The target is the HIT domain-containing protein from Candidatus Woesebacteria.

Target sequence: MQDKNCIFCQITTKNIPAEIIKETDTLLIFKDKNPSATTHWLIVPKEHINDLTNLSNDLLVQIKDEALLLAKEHSFNGFRLSNNFGEAAMIPHLHFHFLAGIDKTRQI

Starting minibinder sequence: GGLSAEEFRGMLGIPNSPLSEEEVLELLREFLRKQMPPRYPSEEEFEEVLSELDDKSIFIFADYYRNNFPEEFQEFLEEARRRLQ

Folding the sequences together gives this model.
Amino acid sequence: MQDKNCIFCQITTKNIPAEIIKETDTLLIFKDKNPSATTHWLIVPKEHINDLTNLSNDLLVQIKDEALLLAKEHSFNGFRLSNNFGEAAMIPHLHFHFLAGIDKTRQI
Amino acid sequence: GGLSAEEFRGMLGIPNSPLSEEEVLELLREFLRKQMPPRYPSEEEFEEVLSELDDKSIFIFADYYRNNFPEEFQEFLEEARRRLQ
């Protein structure tokens, strides 16, 4: 289900432009800006899924597999994959942050 | 963070002639209309989306463009300033 008032729905349907890294049948991966990491991409289901409570096991496996493929394809030696649940999320459309080039001296 | 009517008015920098929130939203809607890239579906589909956005979404969408396409946003600010002066 798409939501016209959801920025991520509009990006995944190409109504709003983004710098796309990769697209699969179910996911769009595009750049976001984050001064704390050299690479900060968003992995976003094309379907509007509010949060982890609506995330199927199959799609979760696809997201995990895609993160590993992205690391291999771009020769990253490590990455952080994170999700903000509930009030921690600013956009109520499920998205995972893929962060590479993370400073090892970081607190988390 | 994020974009509010107050922040947009500040960016315009037009003293003694403050825009209402409705006028800010109209300017931002005009900005969003101009952002149709060649890869979007039809102009008709984009206009339908744009006409049905609620106020909070207009600010969220405009802020996305401000952060990701700053030159286009700045050009619109300059155009808006000239029009309103």

Every structure and outcome here is a computer prediction, and none has been tested in the lab.

Q: What is the expected binding outcome of F59Y?

A: Probably unchanged binding. Position 59 lies in the binder's fourth helix, where neither Phe nor Tyr keeps in contact with the target, so the added hydroxyl seems to matter little. The starting design remains the baseline.

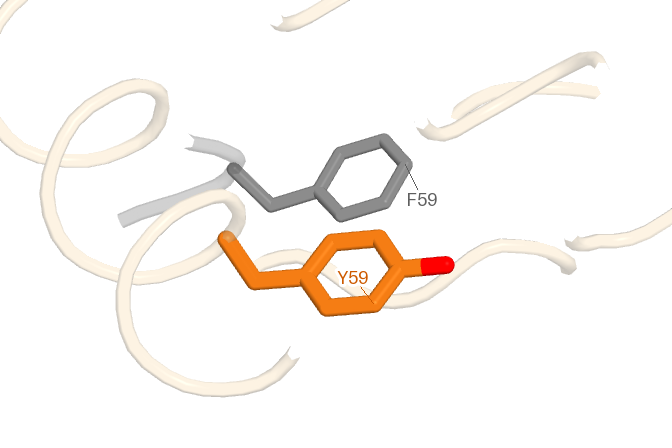
F59Y, with no target residue near enough to draw; close-ups show old side chains in gray, new ones in orange and target residues in blue. Here and below, any dashes link polar atoms that lie close in one sampled model; only those that persist from model to model count as bonds in the text.

Q: Does combining I14G and S57A improve binding, or is it a liability?

A: It improves predicted binding. In helix 4, Ser57 hydrogen bonds to the side chain and backbone of the target's Asn5, while Ala57 simply rests against that residue. The binder's Asp54 also settles against Asn5, and its Arg39 against the target's Asn15. Loop position 14 is off the interface before and after. Alanine suits helices, which may offset the lost bonds, but neither substitution is tested alone. Both enter the baseline.

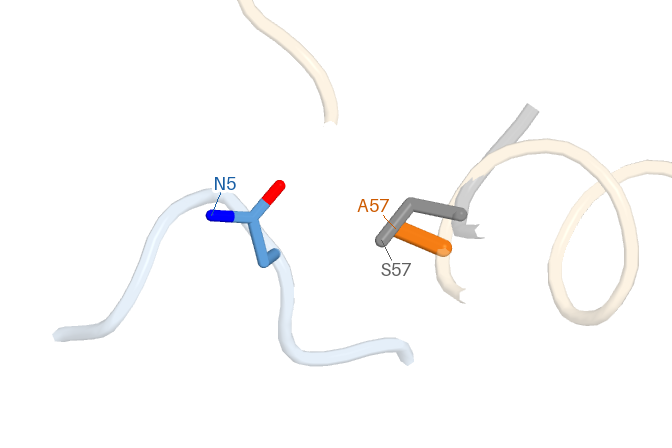
S57A beside the target's Asn5.

Q: Does the candidate with G1V, P37Q, A57M and Y65H lose affinity for the target?

A: Yes, predicted affinity falls sharply. Gln37 gives up the loop proline's contact with the target's Asn15, and His65 in helix 4 keeps the target's Ile16 but no longer reaches Pro17. Met57 still meets the target's Asn5, although the binder's Asp54 and Phe61 stop packing there, perhaps crowded by the longer side chain. Val1 only grazes the target's Met90, and a new salt bridge from the binder's Glu48 to the target's Lys4 does not rescue the candidate.

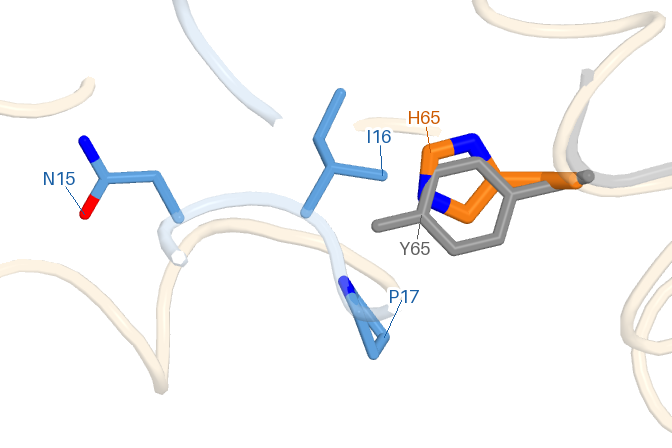
Y65H with the target's Asn15, Ile16 and Pro17.

Q: Where does the candidate with L53Y and Y64E land relative to the baseline?

A: Far below it in predicted binding. In helix 4, Tyr64 covers the target's Ile7, Ile11 and Ile16 and hydrogen bonds to the backbone of Pro17. Glu64 loses Ile11 and that bond, and it puts a charge against a greasy surface, a likely cost. In the binder's loop, Tyr53 touches the target's Lys4 where Leu53 touched Asn5, and this may also contribute.

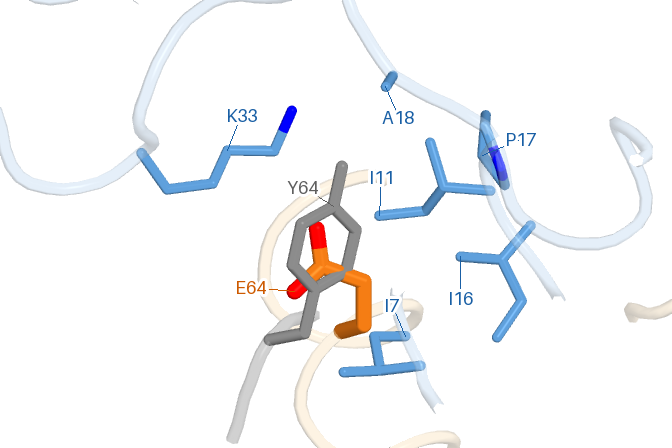
Y64E among the target's Ile7, Ile11, Ile16 and Pro17.

Q: Is the Y64M candidate an improvement over the baseline for binding the target?

A: No, it is predicted to be a big step backward. With this substitution alone, the binder can no longer be placed reliably on the target. Methionine is hydrophobic but has neither tyrosine's flat ring nor its hydroxyl, which suggests that greasiness alone is not enough at position 64.

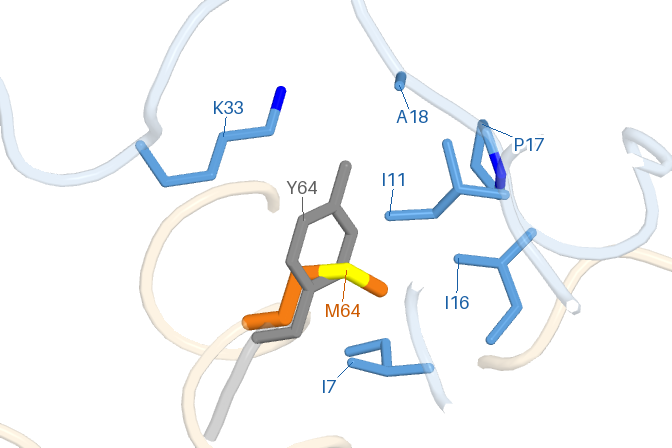
Y64M with the target's Ile7, Ile11, Ile16 and Pro17.

Q: What is the expected binding outcome of M36W with F69Y?

A: Probably diminished binding. Both positions are in binder loops. Met36 lies against the target's Ile16, a contact that the bulkier, stiffer Trp36 fails to keep. Tyr69 meets the target's Pro17 as Phe69 does, but the binder's Tyr65 slips off that proline. Thinner coverage of Ile16 and Pro17 may explain the decline.

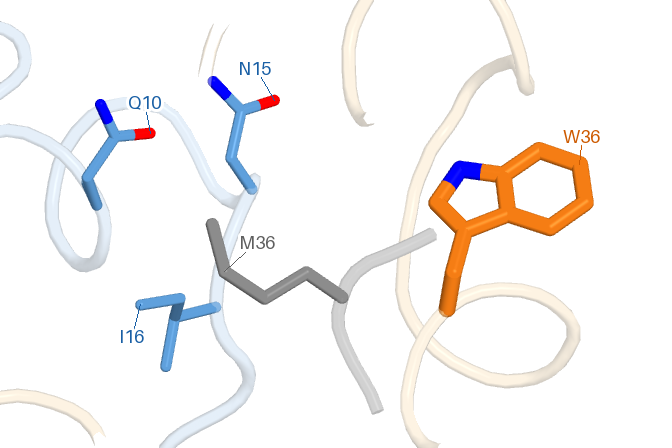
M36W near the target's Gln10, Asn15 and Ile16.

Q: Does combining R39K, Y64F, Y65F and F69M improve binding, or is it a liability?

A: It is a predicted liability. The loop residue Arg39 touches the target's Lys14 and Asn15 and hydrogen bonds to the Lys14 backbone; Lys39 carries the same charge but holds neither residue. Phe64 retains the target's isoleucines but, lacking a hydroxyl, cannot bond to the Pro17 backbone. Phe65 and Met69 both lose Pro17, although the binder's Pro37 picks it up. Even conservative swaps can strip away specific contacts.

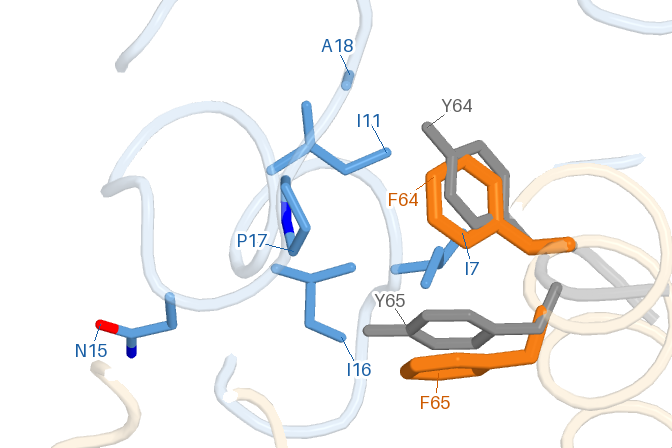
Y64F and Y65F with the target's Ile7, Ile11, Ile16 and Pro17.

Q: Does the candidate with A57I, F61H, F69N and P70E lose affinity for the target?

A: Yes, the predicted loss is large, and no dependable bound arrangement emerges. In the baseline, Phe61 of helix 4 spans the target's Asn5, Cys6, Ile7, Gln10 and Ile16, and a smaller, more polar histidine plausibly fills that site poorly. The candidate also adds branched bulk at 57, removes the ring that meets the target's Pro17 at 69 and alters position 70 in helix 5, off the interface. The blame cannot be divided.

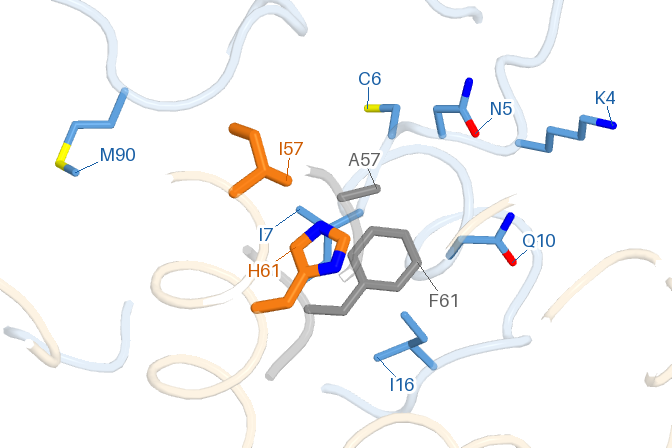
F61H and A57I with the target's Asn5, Cys6, Ile7, Gln10 and Ile16.

Q: Where does the candidate with R39W, D54N, F61L and N67W land relative to the baseline?

A: Far below it, according to the prediction. Leu61 keeps the target's Ile7 and Ile16 but misses Asn5, Cys6 and Gln10, suggesting that leucine cannot match the ring's reach. Trp39 trades the target's Lys14 and Asn15 for Pro17. The other substitutions change little locally: Asn54 preserves the backbone hydrogen bond to the target's Asn5, and Trp67, like Asn67, only brushes the target's Lys33.

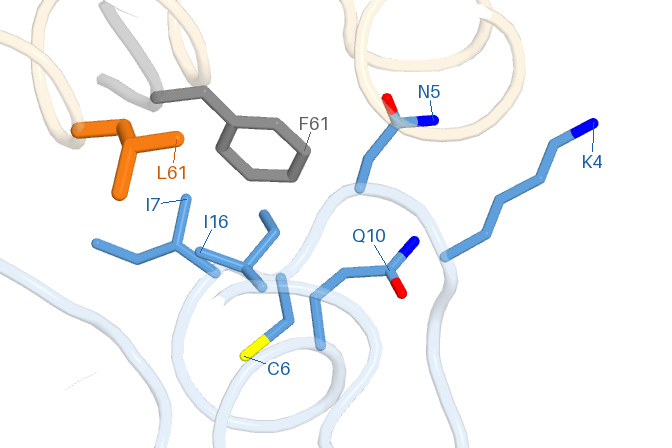
F61L with the target's Asn5, Cys6, Ile7, Gln10 and Ile16.

Q: Is the candidate with M36I and N67Q an improvement over the baseline for binding the target?

A: No, it is an expected step backward. Ile36 loses the target's Ile16, as tryptophan did, so methionine's long, flexible chain may be what reaches it. Nearby, the binder's Arg39 lets go of the target's Asn15 and its bond to the Lys14 backbone. Gln67 in helix 4 remains at the fringe, skimming the target's Lys33.

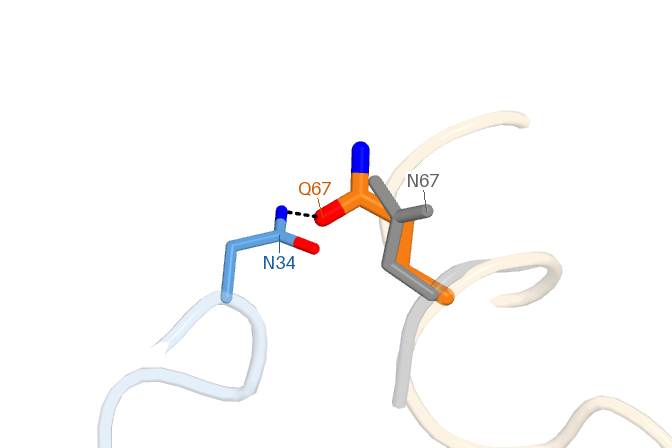
N67Q near the target's Asn34.

Q: What is the expected binding outcome of R39Q, A57Q, F61N and P70S together?

A: Probably much diminished binding. The modelled complex is too uncertain to read new contacts from. Small, polar Asn61 replaces a ring central to the interface, a likely problem, but the candidate also gives up Arg39 and enlarges Ala57. Position 70 has no lasting target contact to lose.

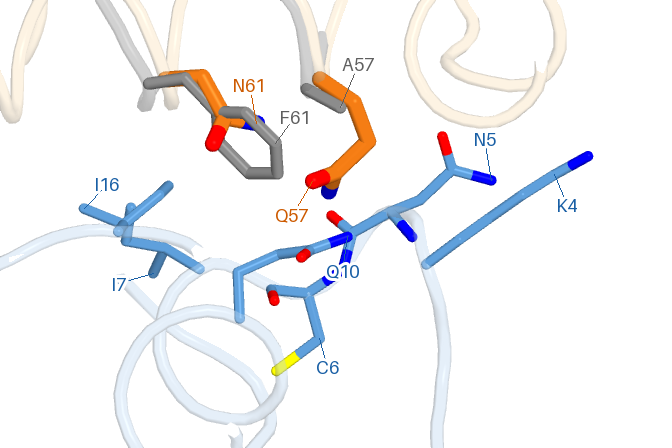
F61N and A57Q laid onto the baseline's pose, near the target's Asn5, Cys6, Ile7, Gln10 and Ile16.

Q: Does combining R39P, V49M, L53F and F69L improve binding, or is it a liability?

A: It is predicted to be a serious liability, leaving the binder's placement in doubt. Each replaced residue touches the target in the baseline: Arg39 at Lys14 and Asn15, Val49 at Lys4, Leu53 at Asn5 and Phe69 at Pro17. Proline cannot supply arginine's hydrogen bond and may reshape the loop, but no single cause can be identified.

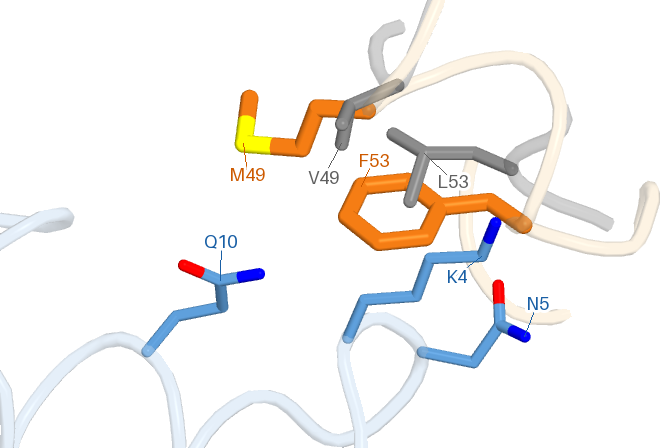
V49M and L53F laid onto the baseline's pose, near the target's Lys4, Asn5 and Gln10.

Q: Does the V49F candidate lose affinity for the target?

A: No, it gains predicted affinity. In helix 3, Val49 touches the target's Lys4, and Phe49 keeps that contact while extending to Gln10. Both are polar residues with carbon stretches that a ring can lie against, which probably explains the benefit. The binder's Asp54 also gains a hydrogen bond to the target's Asn5, although its Ile60 loses the target's Ile91. V49F joins the baseline.

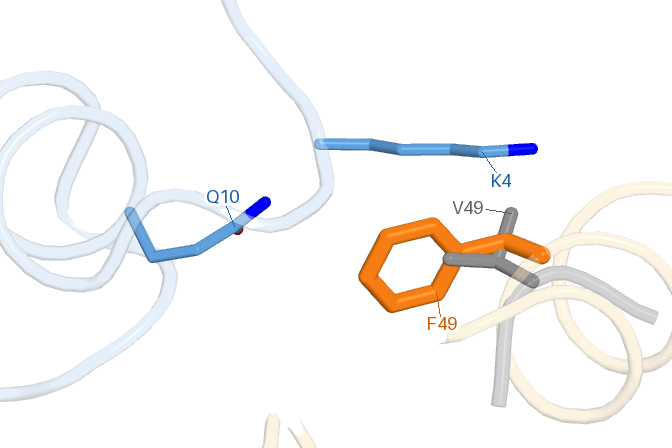
V49F with the target's Lys4 and Gln10.

Q: Where does the candidate with E52P and Y64W land relative to the baseline?

A: Below it in predicted binding. Trp64 keeps tyrosine's contacts, including the bond to the target's Pro17 backbone, and adds the target's Ala18 and Phe30. Pro52, however, removes Glu52's salt bridge to the target's Lys4 and may distort helix 3, where Phe49 also loses Lys4. A broader contact surface at 64 does not ensure a better design, though tryptophan's own effect remains unknown.

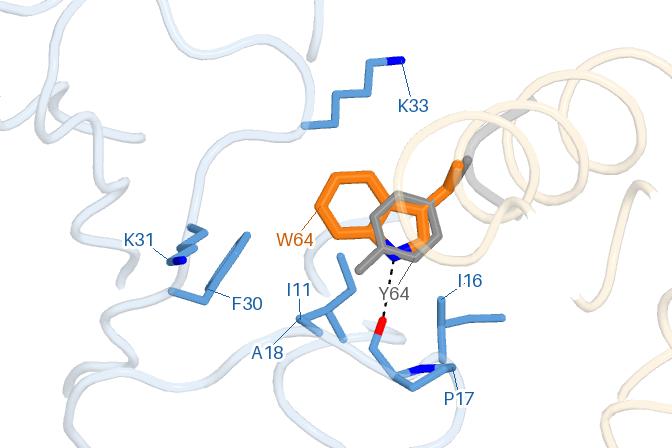
Y64W with the target's Ile11, Ile16, Pro17, Ala18 and Phe30.

Q: Is the candidate with F61L and N68D an improvement over the baseline for binding the target?

A: No, the prediction is a major step backward. The binder shifts on the target, and Leu61 retains only Ile7 from phenylalanine's broad footprint. Asp68 in helix 4 turns a simple contact with the target's Lys33 into a salt bridge, and the binder's Tyr40 hydrogen bonds to the target's Gln10. These gains apparently cannot make up for the lost packing.

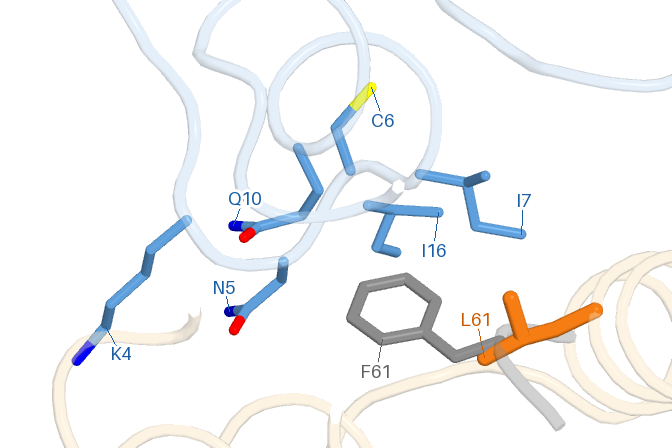
F61L with the target's Asn5, Cys6, Ile7, Gln10 and Ile16.

Q: What is the expected binding outcome of E52L?

A: Probably greatly diminished binding. Leu52 still touches the target's Lys4 but cannot pair with its positive charge. The binder's Met36 and Arg39 also lose the target's Ile16 and Asn15, respectively, and its Asp54 loses a hydrogen bond to Asn5. This lone substitution suggests that the salt bridge helps seat the binder, although the contacts do not explain why the drop exceeds that of the Pro52 candidate.

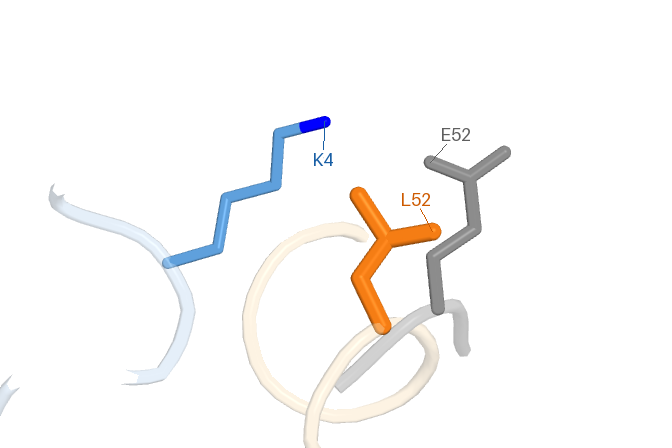
E52L beside the target's Lys4.

Q: Does combining L12F, Q35E, Y40F and D54S improve binding, or is it a liability?

A: It improves predicted binding. Position 12 in helix 1 and position 35 in helix 2 stay off the interface. In the loops, Phe40 makes glancing contact with the target's Asn15, where Tyr40 had no lasting hold. Ser54 keeps the backbone hydrogen bond to the target's Asn5 but sheds aspartate's other contacts with it. The contacts offer no clear reason for the gain, and all four substitutions are carried forward together.

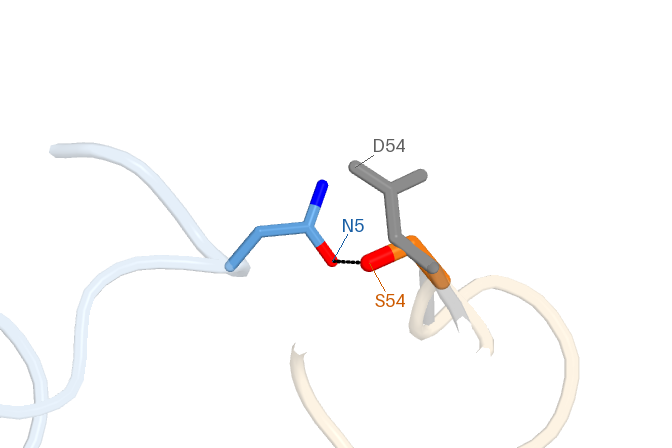
D54S beside the target's Asn5.

That last candidate is the best overall. It carries L12F, I14G, Q35E, Y40F, V49F, D54S and S57A, and it is predicted to bind far better than the starting design, with a confidently modelled interface.

Final sequence: GGLSAEEFRGMFGGPNSPLSEEEVLELLREFLRKEMPPRFPSEEEFEEFLSELSDKAIFIFADYYRNNFPEEFQEFLEEARRRLQ

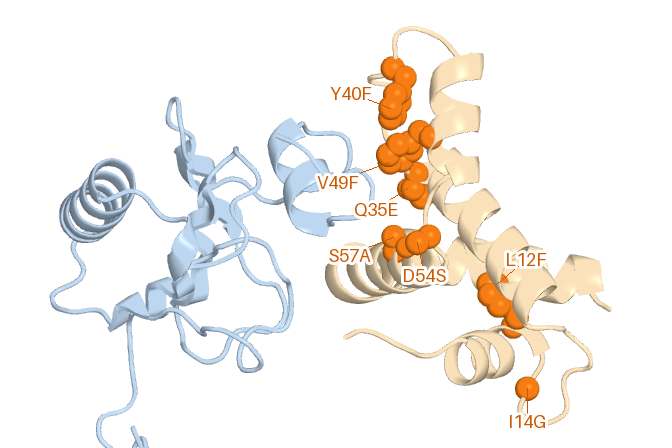
The final complex, with the target in pale blue, the binder in pale orange and side chains that differ from the start as orange spheres.

The predictions favor a binder that lays aromatic rings from helix 4 across the target's Ile7, Ile11, Ile16 and Pro17. Phe61 supplies breadth, Tyr64 combines a ring with a hydrogen bond to the target's backbone, and Ile60, Tyr65 and Phe69 extend the coverage. At the target's Lys4, they favor an acidic Glu52 together with Phe49, whose ring also reaches Gln10. Near the target's Asn5, the best design uses small side chains, Ser54 and Ala57, and keeps a backbone hydrogen bond. Along the target's Lys14 to Ile16, it retains the loop residues Met36, Pro37 and Arg39.

The predictions argue most directly against methionine at 64 and leucine at 52. Combined substitutions also caution against smaller or polar residues at 61, a charge at 64, bulk at 57 and replacing Met36 or Arg39. New contacts at the rim are not expected to repay the loss of the aromatic core.